# An antibody Fv against argininosuccinate lyase

The target was argininosuccinate lyase from Acetobacteraceae.

Target sequence: MRRRRLAILATAMLLSPLAAGGAQAQSRLDFSLANSTGYEINEVYVSPTSADAWGSDVLGQDTLPAGRATGIRFNPAASTCRWDMKVVYADGDTSEWRNLDLCRISRITLFWNRQAGTTRAVTE

Starting Fv: VH: EVQLVESGGGLIQPGGSLRLSCAASGLTLSKSAMHWVRQAPGKGLEWVSVLGSKGNTFYADSVKGRFTISRNNSKNTLYLQMNSLRAEDTAIYYCARRDDFGLDSWGQGTLVTVSS VL: DIQMTQSPSSVSASVGDRVTITCRASQGISNKLAWYQQKPGKAPQLLIYAASRLQSGVPPRFSGSGSGTDFTLTITSLQPEDFASYYCQQTKIGQAPTFGGGTKVEIK

Structure prediction before any mutation:
């Protein structure tokens, strides 16, 4: 299923990477995304499962290199638990995961399954 | 509505250099993975290079070290700088956009002939 | 790199014929395979993606099947506009997205 790329910031109001100690409420939806695929991830999108559109690339101008992790932060006012995620690799290929329960997940690790030719997401 | 128009092809001697351009309309290059694909006369398609949306680059082994892919975001134009050209680089060169599914938009191609 | 072996290299066929083209990957690529049609003197066009999904505007006489390493493009009733070259391409992440050698479909 293909979602349109829209500039609508539907729901994940992602904060600047400048962490201000103690001033901002954390969201229960926040999670760590770890890239164990061996390939650079150029773009990451998250949207509520109920939405028919992707928001902005949450990496901004940065990428998520192989072997690295980044925090995905959400507006504390966001109240829904079920989200979809899409990643886009440097060559334009994509992987999607639907209906992730981000109220229960704190870490997602992406692995490349060379035998199957797919990216596998492991949630914790 | 998406259009890709290549230019800059021509006849060049071995060892020479050319820069190909691919002007885009109906899409924003900086939000796409952009590819160069070539086709020698009477032959099949050969992938050459990709420029990712964040500026990362990859090349086919046959051109690595000689070709450089780049873009100018303000002109919405993709480039292929080709140095140390060889006879086997003779081909029609296409630029193409990768969407979620494949190379869904292609230019018309520009012919590069490398010949003494 | 993943090698794509496409066969046959050419086929002579008549309007109305069924044409089958195969593509084999040297490693598993899941459904990360695209098919392109190229008419003489024109750029290639995306025909099928994700092994089996038709690109918008592609007639239903075209179909794709397969996963893993073995893939097939089928034209169920060849039309005059279908005389063209066809290429598979693996689109798996982090690999050079290599093409098959192509199949030229010609009028018998």
């Amino acid at each position: 299923m293909r979602r349109r790329r829209l500039a609508i910031l539907a729901t994940a109001m992602l904060l600047s990477p400048l962490a201000a100690g103690g001033a901002q409420a954390q969201s229960r939806l926040d999670f760590s995304l770890a890239n164990s695929t061996g390939y650079e991830i150029n773009e990451v999108y998250v949207s509520p499962t109920s939405a028919d559109a992707w928001g902005s690339d949450v990496l901004g101008q940065d990428t998520l290199p192989a072997g690295r992790a980044t925090g995905i932060r959400f507006n504390p006012a966001a109240s829904t638990c079920r989200w979809d995620m899409k990643v886009v690799y440097a060559d334009g290929d994509t992987s999607e995961w639907r209906n992730l329960d981000l109220c229960r997940i704190s870490r997602i690790t992406l692995f490349w399954n060379r035998q199957a030719g797919t990216t596998r997401a492991v949630t914790e | 509505e998406v259009q890709l128009v290549e230019s800059g092809g021509g006849l060049i001697q071995p060892g020479g250099s050319l820069r190909l351009s691919c002007a885009a309309s109906g899409l924003t290059l900086s939000k796409s993975a952009m590819h160069w694909v070539r086709q020698a006369p009477g032959k099949g398609l050969e992938w050459v290079s990709v420029l990712g949306s964040k500026g990362n680059t990859f090349y086919a082994d046959s051109v690595k070290g000689r070709f450089t892919i780049s873009r100018n975001n303000s002109k919405n134009t993709l480039y292929l700088q080709m140095n140390s050209l060889r006879a086997e680089d003779t081909a029609i060169y296409y630029c193409a956009r990768r969407d979620d599914f494949g190379l869904d938009s292609w230019g018309q191609g520009t012919l590069v002939t490398v010949s003494s | 790199d993943i090698q794509m072996t496409q066969s046959p290299s050419s086929v002579s066929a008549s309007v109305g014929d069924r044409v089958t083209i195969t593509c084999r990957a040297s490693q598993g690529i899941s459904n990360k395979l695209a098919w392109y049609q190229q008419k003489p003197g024109k750029a290639p066009q995306l025909l099928i993606y994700a092994a089996s999904r038709l690109q918008s505007g592609v007639p239903p006489r075209f179909s794709g099947s397969g996963s893993g390493t073995d893939f097939t493009l089928t034209i169920t009733s060849l039309q005059p506009e279908d005389f063209a070259s066809y290429y598979c391409q693996q689109t798996k992440i982090g690999q050079a997205p290599t093409f098959g050698g192509g199949t030229k479909v010609e009028i018998k």

All structures and binding effects described here were inferred by computation, and none was measured.

## The loops facing the target's Asp91 to Thr94

If the binder was given LC Ser30 to Lys and LC Ile93 to Arg, it was predicted to bind far worse than the starting design (HC and LC mark its heavy and light chains, each numbered sequentially). LC Ser30, in CDR-L1, had shared a main-chain hydrogen bond with the target's Ala116. LC Ile93, in CDR-L3, had nestled against the target's Tyr39, Tyr89, Asp93 and Trp112, with its backbone bonded to that aspartate. The mutant could not be placed reliably on the target, and neither substitution could be blamed alone.

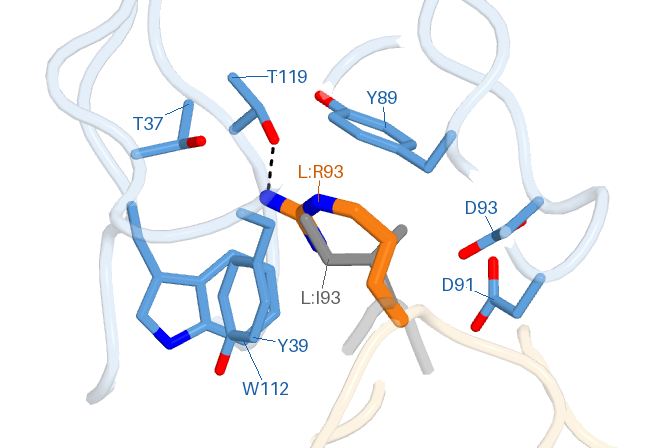
LC Ile93 to Arg, with the old side chain gray, the new one orange, and target residues including Tyr39, Tyr89 and Trp112 blue. Dashes in these pictures mark polar contacts in a single prediction; only those that persist from model to model count as bonds in the text.

For the HC Val50 to Leu mutant, predicted affinity held about steady. Both side chains rested on the target's Asp91 from CDR-H2, so leucine's extra carbon apparently fitted without adding anything useful. The starting design remained the incumbent.

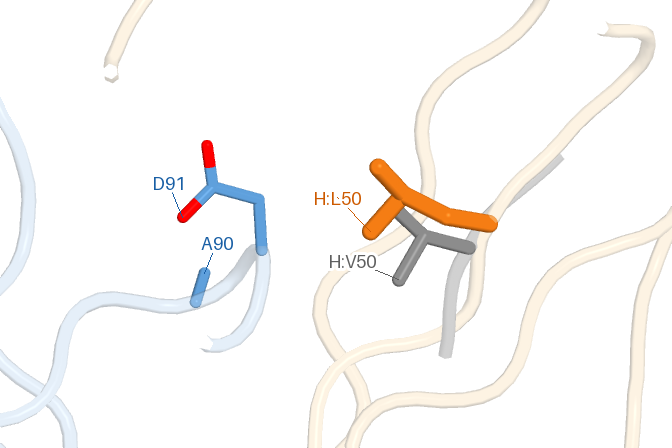
HC Val50 to Leu beside the target's Ala90 and Asp91.

When HC Asp100 to Thr was applied, modelled binding weakened. This CDR-H3 aspartate had formed a salt bridge with the target's Lys86 and touched its Thr94. A neutral threonine cannot replace that charge pairing, a plausible reason for the loss, although the mutant's position was too uncertain to confirm it.

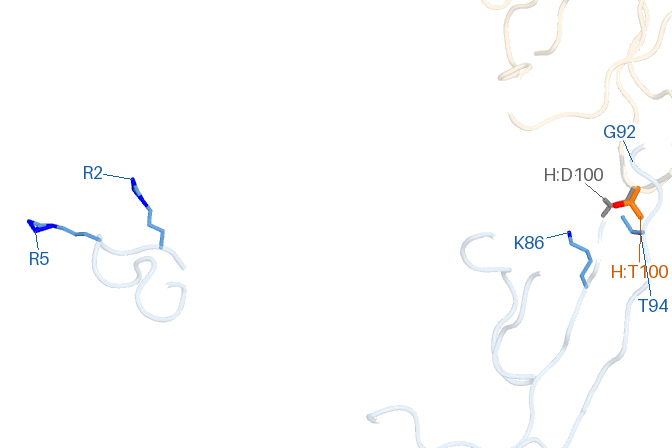
HC Asp100 to Thr with the target's Lys86, Gly92 and Thr94.

## CDR-L1 and CDR-H2

Following LC Gly28 to Val, the complex showed improved predicted binding, and this mutant became the incumbent. Glycine had only grazed the target's Arg114, Gln115 and Gly117, whereas valine settled against its Ala116. The small hydrophobic contact from CDR-L1 probably outweighed the accompanying loss of contact between LC Lys92 and the target's Gly117.

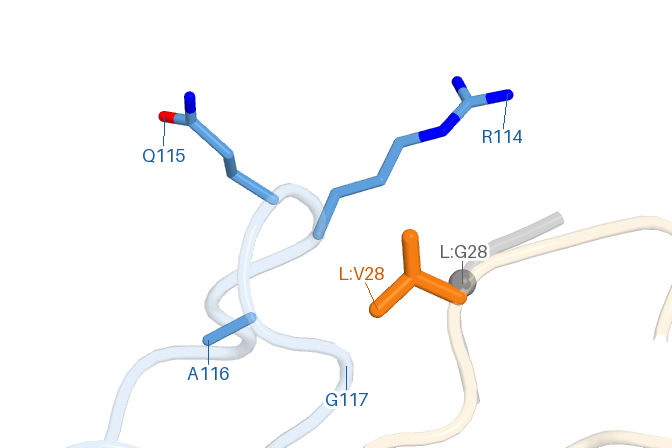
LC Gly28 to Val alongside target residues Arg114 through Gly117.

Set against the incumbent, HC Lys54 to Phe with HC Phe58 to Met was computed to be far worse. In CDR-H2, HC Lys54 had hydrogen-bonded to the target's backbone at Asn42, Gly60 and Asp62 and paired with its Asp57, while HC Phe58 had covered the target's Ala90. No dependable binding arrangement emerged for the mutant. A phenyl ring cannot satisfy an oxygen-rich site as an ammonium group does, but the two substitutions were not tested apart.

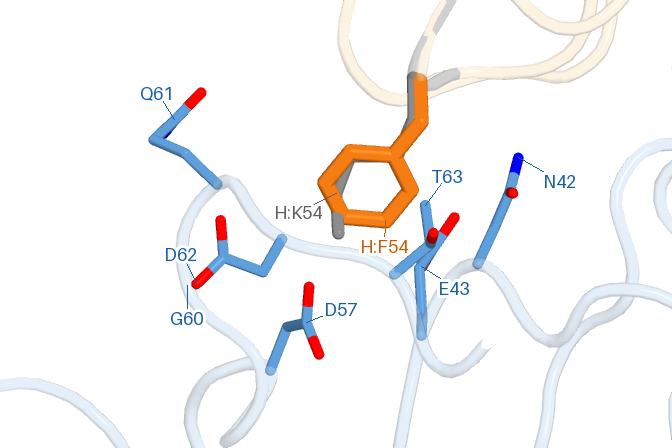
HC Lys54 to Phe, laid onto the earlier design's pose, among the target's Asn42, Asp57, Gly60 and Asp62.

Predicted affinity after LC Ser30 to Thr decreased relative to the incumbent. The serine now lay against the target's Gly117, and threonine kept that contact while also reaching its Thr118. The contacts therefore did not explain the decline.

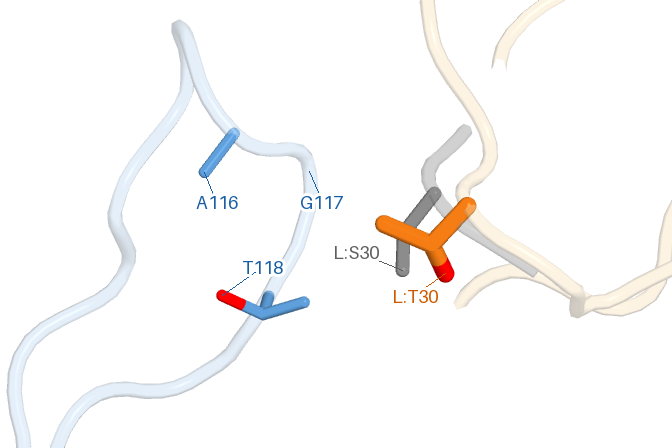
LC Ser30 to Thr near the target's Ala116, Gly117 and Thr118.

## CDR-H3 and its neighbouring loops

Given HC Asp99 to Gln, the binder was expected to hold the target less well. The aspartate had merely brushed the target's Gly92, and glutamine found no lasting partner. Its neighbours changed, however: HC Arg98 gained a salt bridge to the target's Asp91, while HC Asp100 lost its bridge to the target's Lys86. The cost may thus have been indirect, through a rearranged CDR-H3.

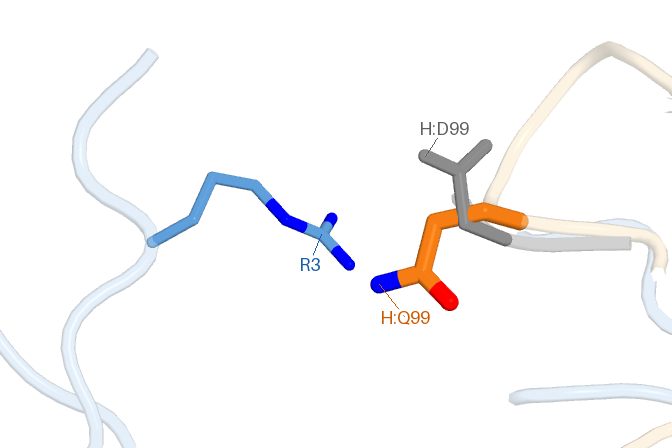
HC Asp99 to Gln with the target's Arg3.

For the HC Arg98 to Tyr mutant, computed affinity declined. Tyrosine still lay over the target's Gly92 and Asp93 but could not reproduce arginine's salt bridge to the latter. Although HC Asp100 regained contact with the target's Thr94, filling the space seemed a poor substitute for positive charge.

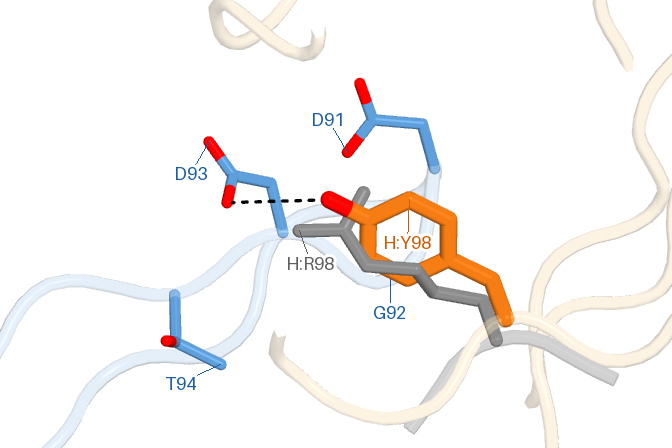
HC Arg98 to Tyr over target residues Asp91 through Thr94.

When HC Val50 to Ile and LC Lys92 to Gln were applied together, predicted binding strengthened greatly, and both entered the incumbent. Isoleucine kept valine's contact with the target's Asp91. In CDR-L3, glutamine stayed against the target's Trp112, as lysine had, and added a hydrogen bond to the backbone of its Gly117.

Elsewhere, HC Ser53 gained a hydrogen bond to the target's Asn42, and HC Phe58 and HC Asp100 picked up contacts with its Asp91 and Thr94, respectively. HC His35 lost its bond to the target's Asp91 backbone. The whole interface appeared to have seated better, though the credit could not be divided between the substitutions.

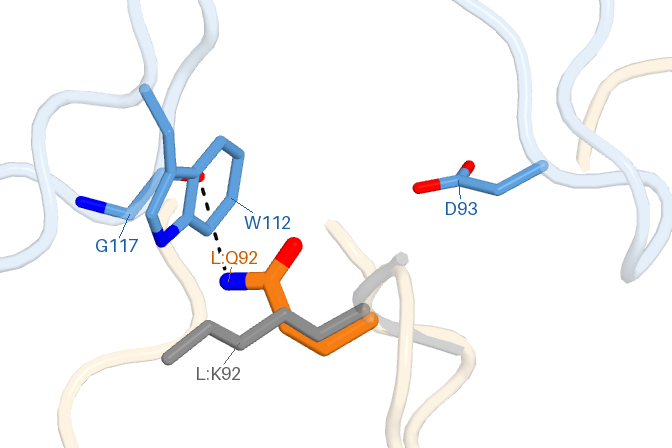
LC Lys92 to Gln with the target's Asp93, Trp112 and Gly117.

Following HC Arg98 to Glu, the modelled complex showed severely impaired binding. The mutant had no trustworthy orientation from which to read contacts. Most likely, exchanging a salt bridge to the target's Asp93 for a like charge turned attraction into repulsion, consistent with the milder penalty for neutral tyrosine.

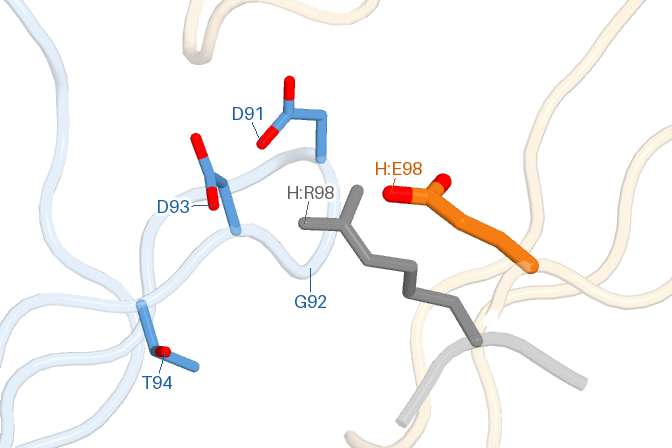
HC Arg98 to Glu with the target's Asp91, Gly92 and Asp93.

## The target surface around Asp93 and Trp112

Compared with the incumbent, LC Val28 to Ala was predicted to bind worse. Alanine gave up valine's contact with the target's Ala116 and only skimmed its Gln115 and Gly117. An added contact between LC Gln92 and that glycine did not compensate. Like the original glycine at LC position 28, alanine was presumably too short.

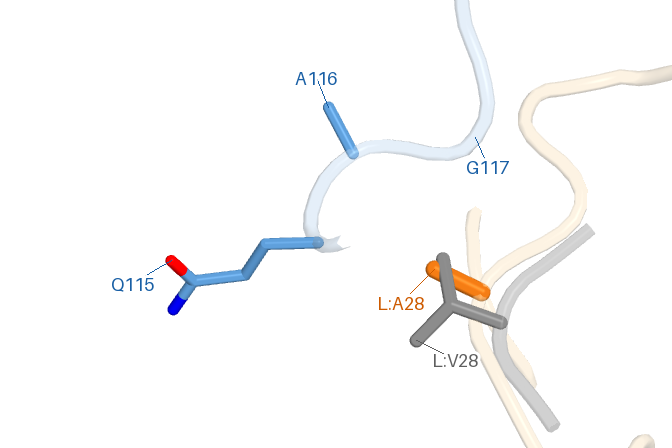
LC Val28 to Ala beside the target's Gln115, Ala116 and Gly117.

Computed affinity following LC Ile93 to Ser fell below the incumbent's. Serine retained the backbone hydrogen bond to the target's Asp93 and still met its Tyr89, but no longer reached its Tyr39 or Trp112. LC Gln92 also lost its bond to the target's Gly117, and at the target's Asp91, HC Phe58 lost contact while HC His35 regained its hydrogen bond. The aromatic patch seemed to need a larger side chain.

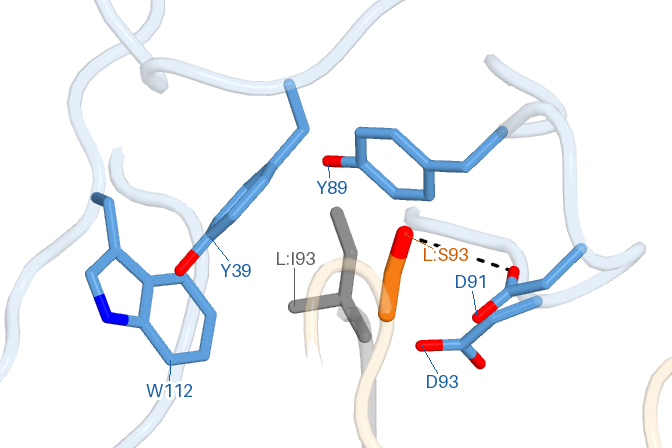
LC Ile93 to Ser among the target's Tyr39, Tyr89, Asp93 and Trp112.

If the binder received HC Asp104 to Lys and LC Lys32 to Ser, it was expected to bind much worse. HC Asp104, in CDR-H3, had made a salt bridge with the target's Arg3. LC Lys32, in CDR-L1, had paired with the target's Asp93 and bonded to its Thr94 backbone. Neither replacement engaged the target consistently. HC Asp99 also lost a bridge it had by then formed with the target's Arg3, and HC Asp100 left both the target's Thr94 and its like-charged Glu96. Lost charge pairs probably dominated, but each substitution's share was unknown.

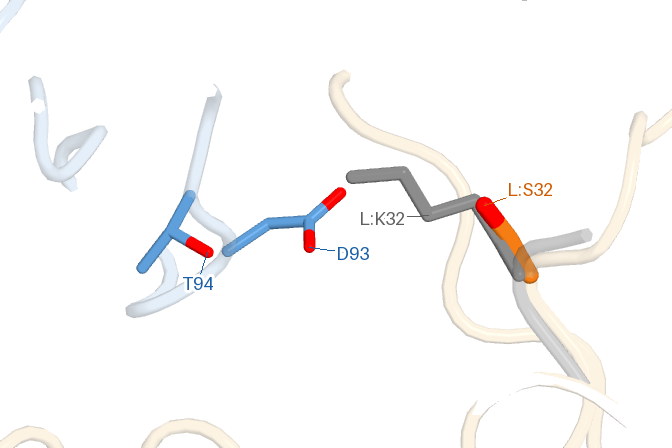
LC Lys32 to Ser opposite the target's Asp93 and Thr94.

For the single mutant LC Ile93 to Arg, predicted affinity improved, making it the incumbent. Arginine preserved isoleucine's contacts with the target's Tyr39, Tyr89, Asp93 and Trp112, including the backbone bond, and added a hydrogen bond to its Thr119. Its aliphatic stem apparently served the aromatic patch while its polar tip reached farther. This cast suspicion on LC Ser30 to Lys in the first mutant, though the surrounding design had changed since then.

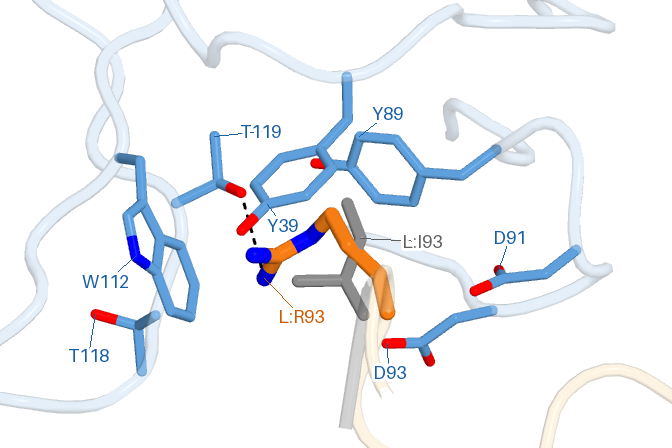
LC Ile93 to Arg with the target's Tyr39, Tyr89, Trp112 and Thr119.

## The target's Asp91 turn and N-terminus

When HC Ala33 to Ser and HC Gly52 to Thr were introduced, modelled binding weakened sharply. The CDR-H1 alanine had only glanced off the target's Asp91 and Gly92, and serine made no persistent contact. The CDR-H2 glycine had scarcely met the target's Asn42 and Ala90, whereas threonine pressed on its Asp91. Meanwhile HC Ile50 lost that aspartate, HC Ser53 its bond to the target's Asn42, and HC Lys54 its contact with the target's Thr63. Added bulk at either position may have displaced CDR-H2.

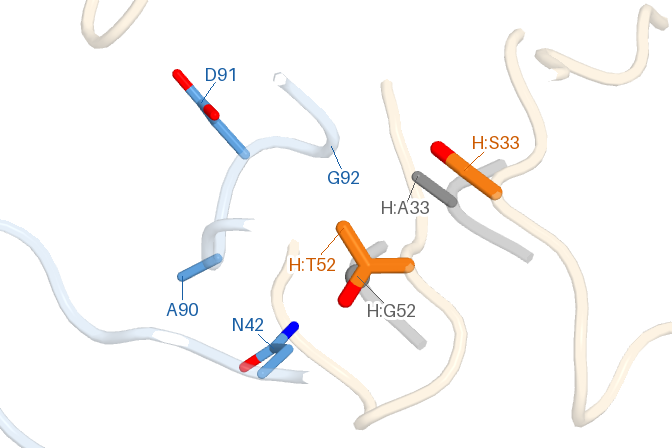
HC Gly52 to Thr and HC Ala33 to Ser around the target's Asn42, Ala90, Asp91 and Gly92.

Following LC Arg93 to Pro, predicted binding was greatly impaired. Proline touched only the target's Tyr89 and Asp93, and the backbone bond to that aspartate disappeared. At the target's Asp91, LC Gly94 lost its backbone bond and HC Phe58 its contact, although the HC His35 bond returned. Proline lacks an amide hydrogen and constrains the main chain, which could explain why it cost so much, whereas serine had kept its backbone bond.

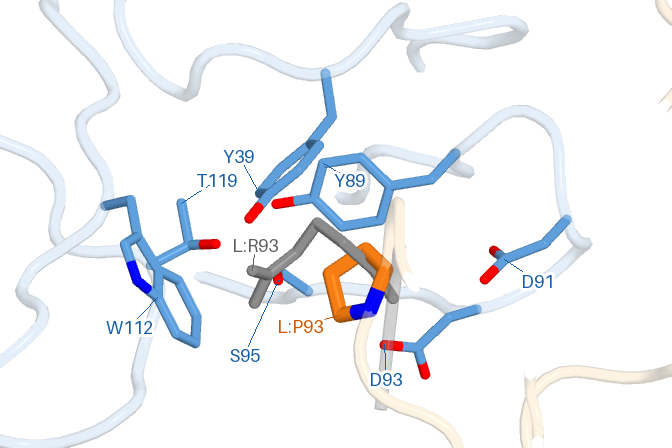
LC Arg93 to Pro with the target's Tyr89, Asp91, Asp93 and Trp112.

Against the incumbent, HC Phe101 to Trp was computed to be roughly equivalent and was not kept. The CDR-H3 phenylalanine had leaned on the target's Met1, while tryptophan held no stable contact, suggesting that this interaction contributed little.

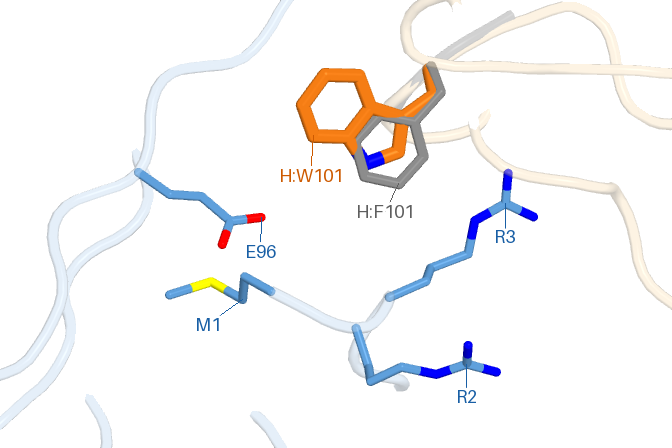
HC Phe101 to Trp near the target's Met1, Arg2, Arg3 and Glu96.

## The interface as a whole

The best design carried HC Val50 to Ile, LC Gly28 to Val, LC Lys92 to Gln and LC Ile93 to Arg. It was predicted to bind far better than the starting Fv, with a confidently modelled interface.

Final Fv: VH: EVQLVESGGGLIQPGGSLRLSCAASGLTLSKSAMHWVRQAPGKGLEWVSILGSKGNTFYADSVKGRFTISRNNSKNTLYLQMNSLRAEDTAIYYCARRDDFGLDSWGQGTLVTVSS VL: DIQMTQSPSSVSASVGDRVTITCRASQVISNKLAWYQQKPGKAPQLLIYAASRLQSGVPPRFSGSGSGTDFTLTITSLQPEDFASYYCQQTQRGQAPTFGGGTKVEIK

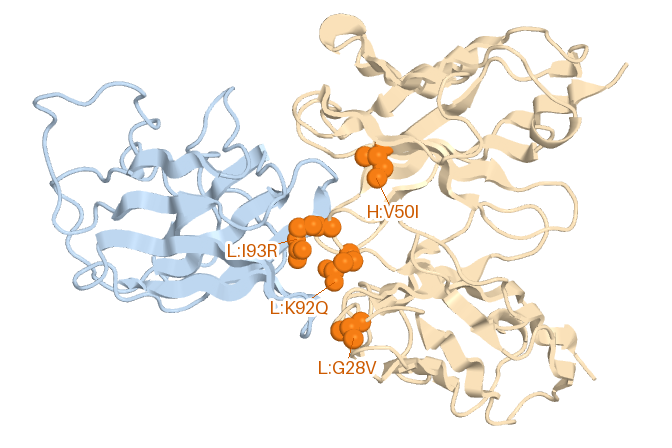
The final complex, with the target pale blue, the binder pale orange, and side chains that differ from the start as orange spheres.

The predictions favored matched charges around the target's Asp91 to Thr94 segment: HC Arg98 and LC Lys32 facing its Asp93, and HC Asp100 facing its Lys86. They also favored keeping HC Lys54 among the target's backbone oxygens and HC Asp104 acidic, although these two and LC Lys32 were only changed in double mutants.

On the target's aromatic patch, the models preferred a long side chain with a polar tip at LC position 93, its backbone free to hydrogen-bond. They liked a hydrophobic residue at LC position 28 large enough to reach the target's Ala116, and LC Gln92 together with HC Ile50. They disfavored neutral or acidic replacements for HC Arg98, removal of the CDR-H3 acids, serine or proline at LC position 93, and extra bulk at LC Ser30 or at the HC Ala33 and HC Gly52 pair.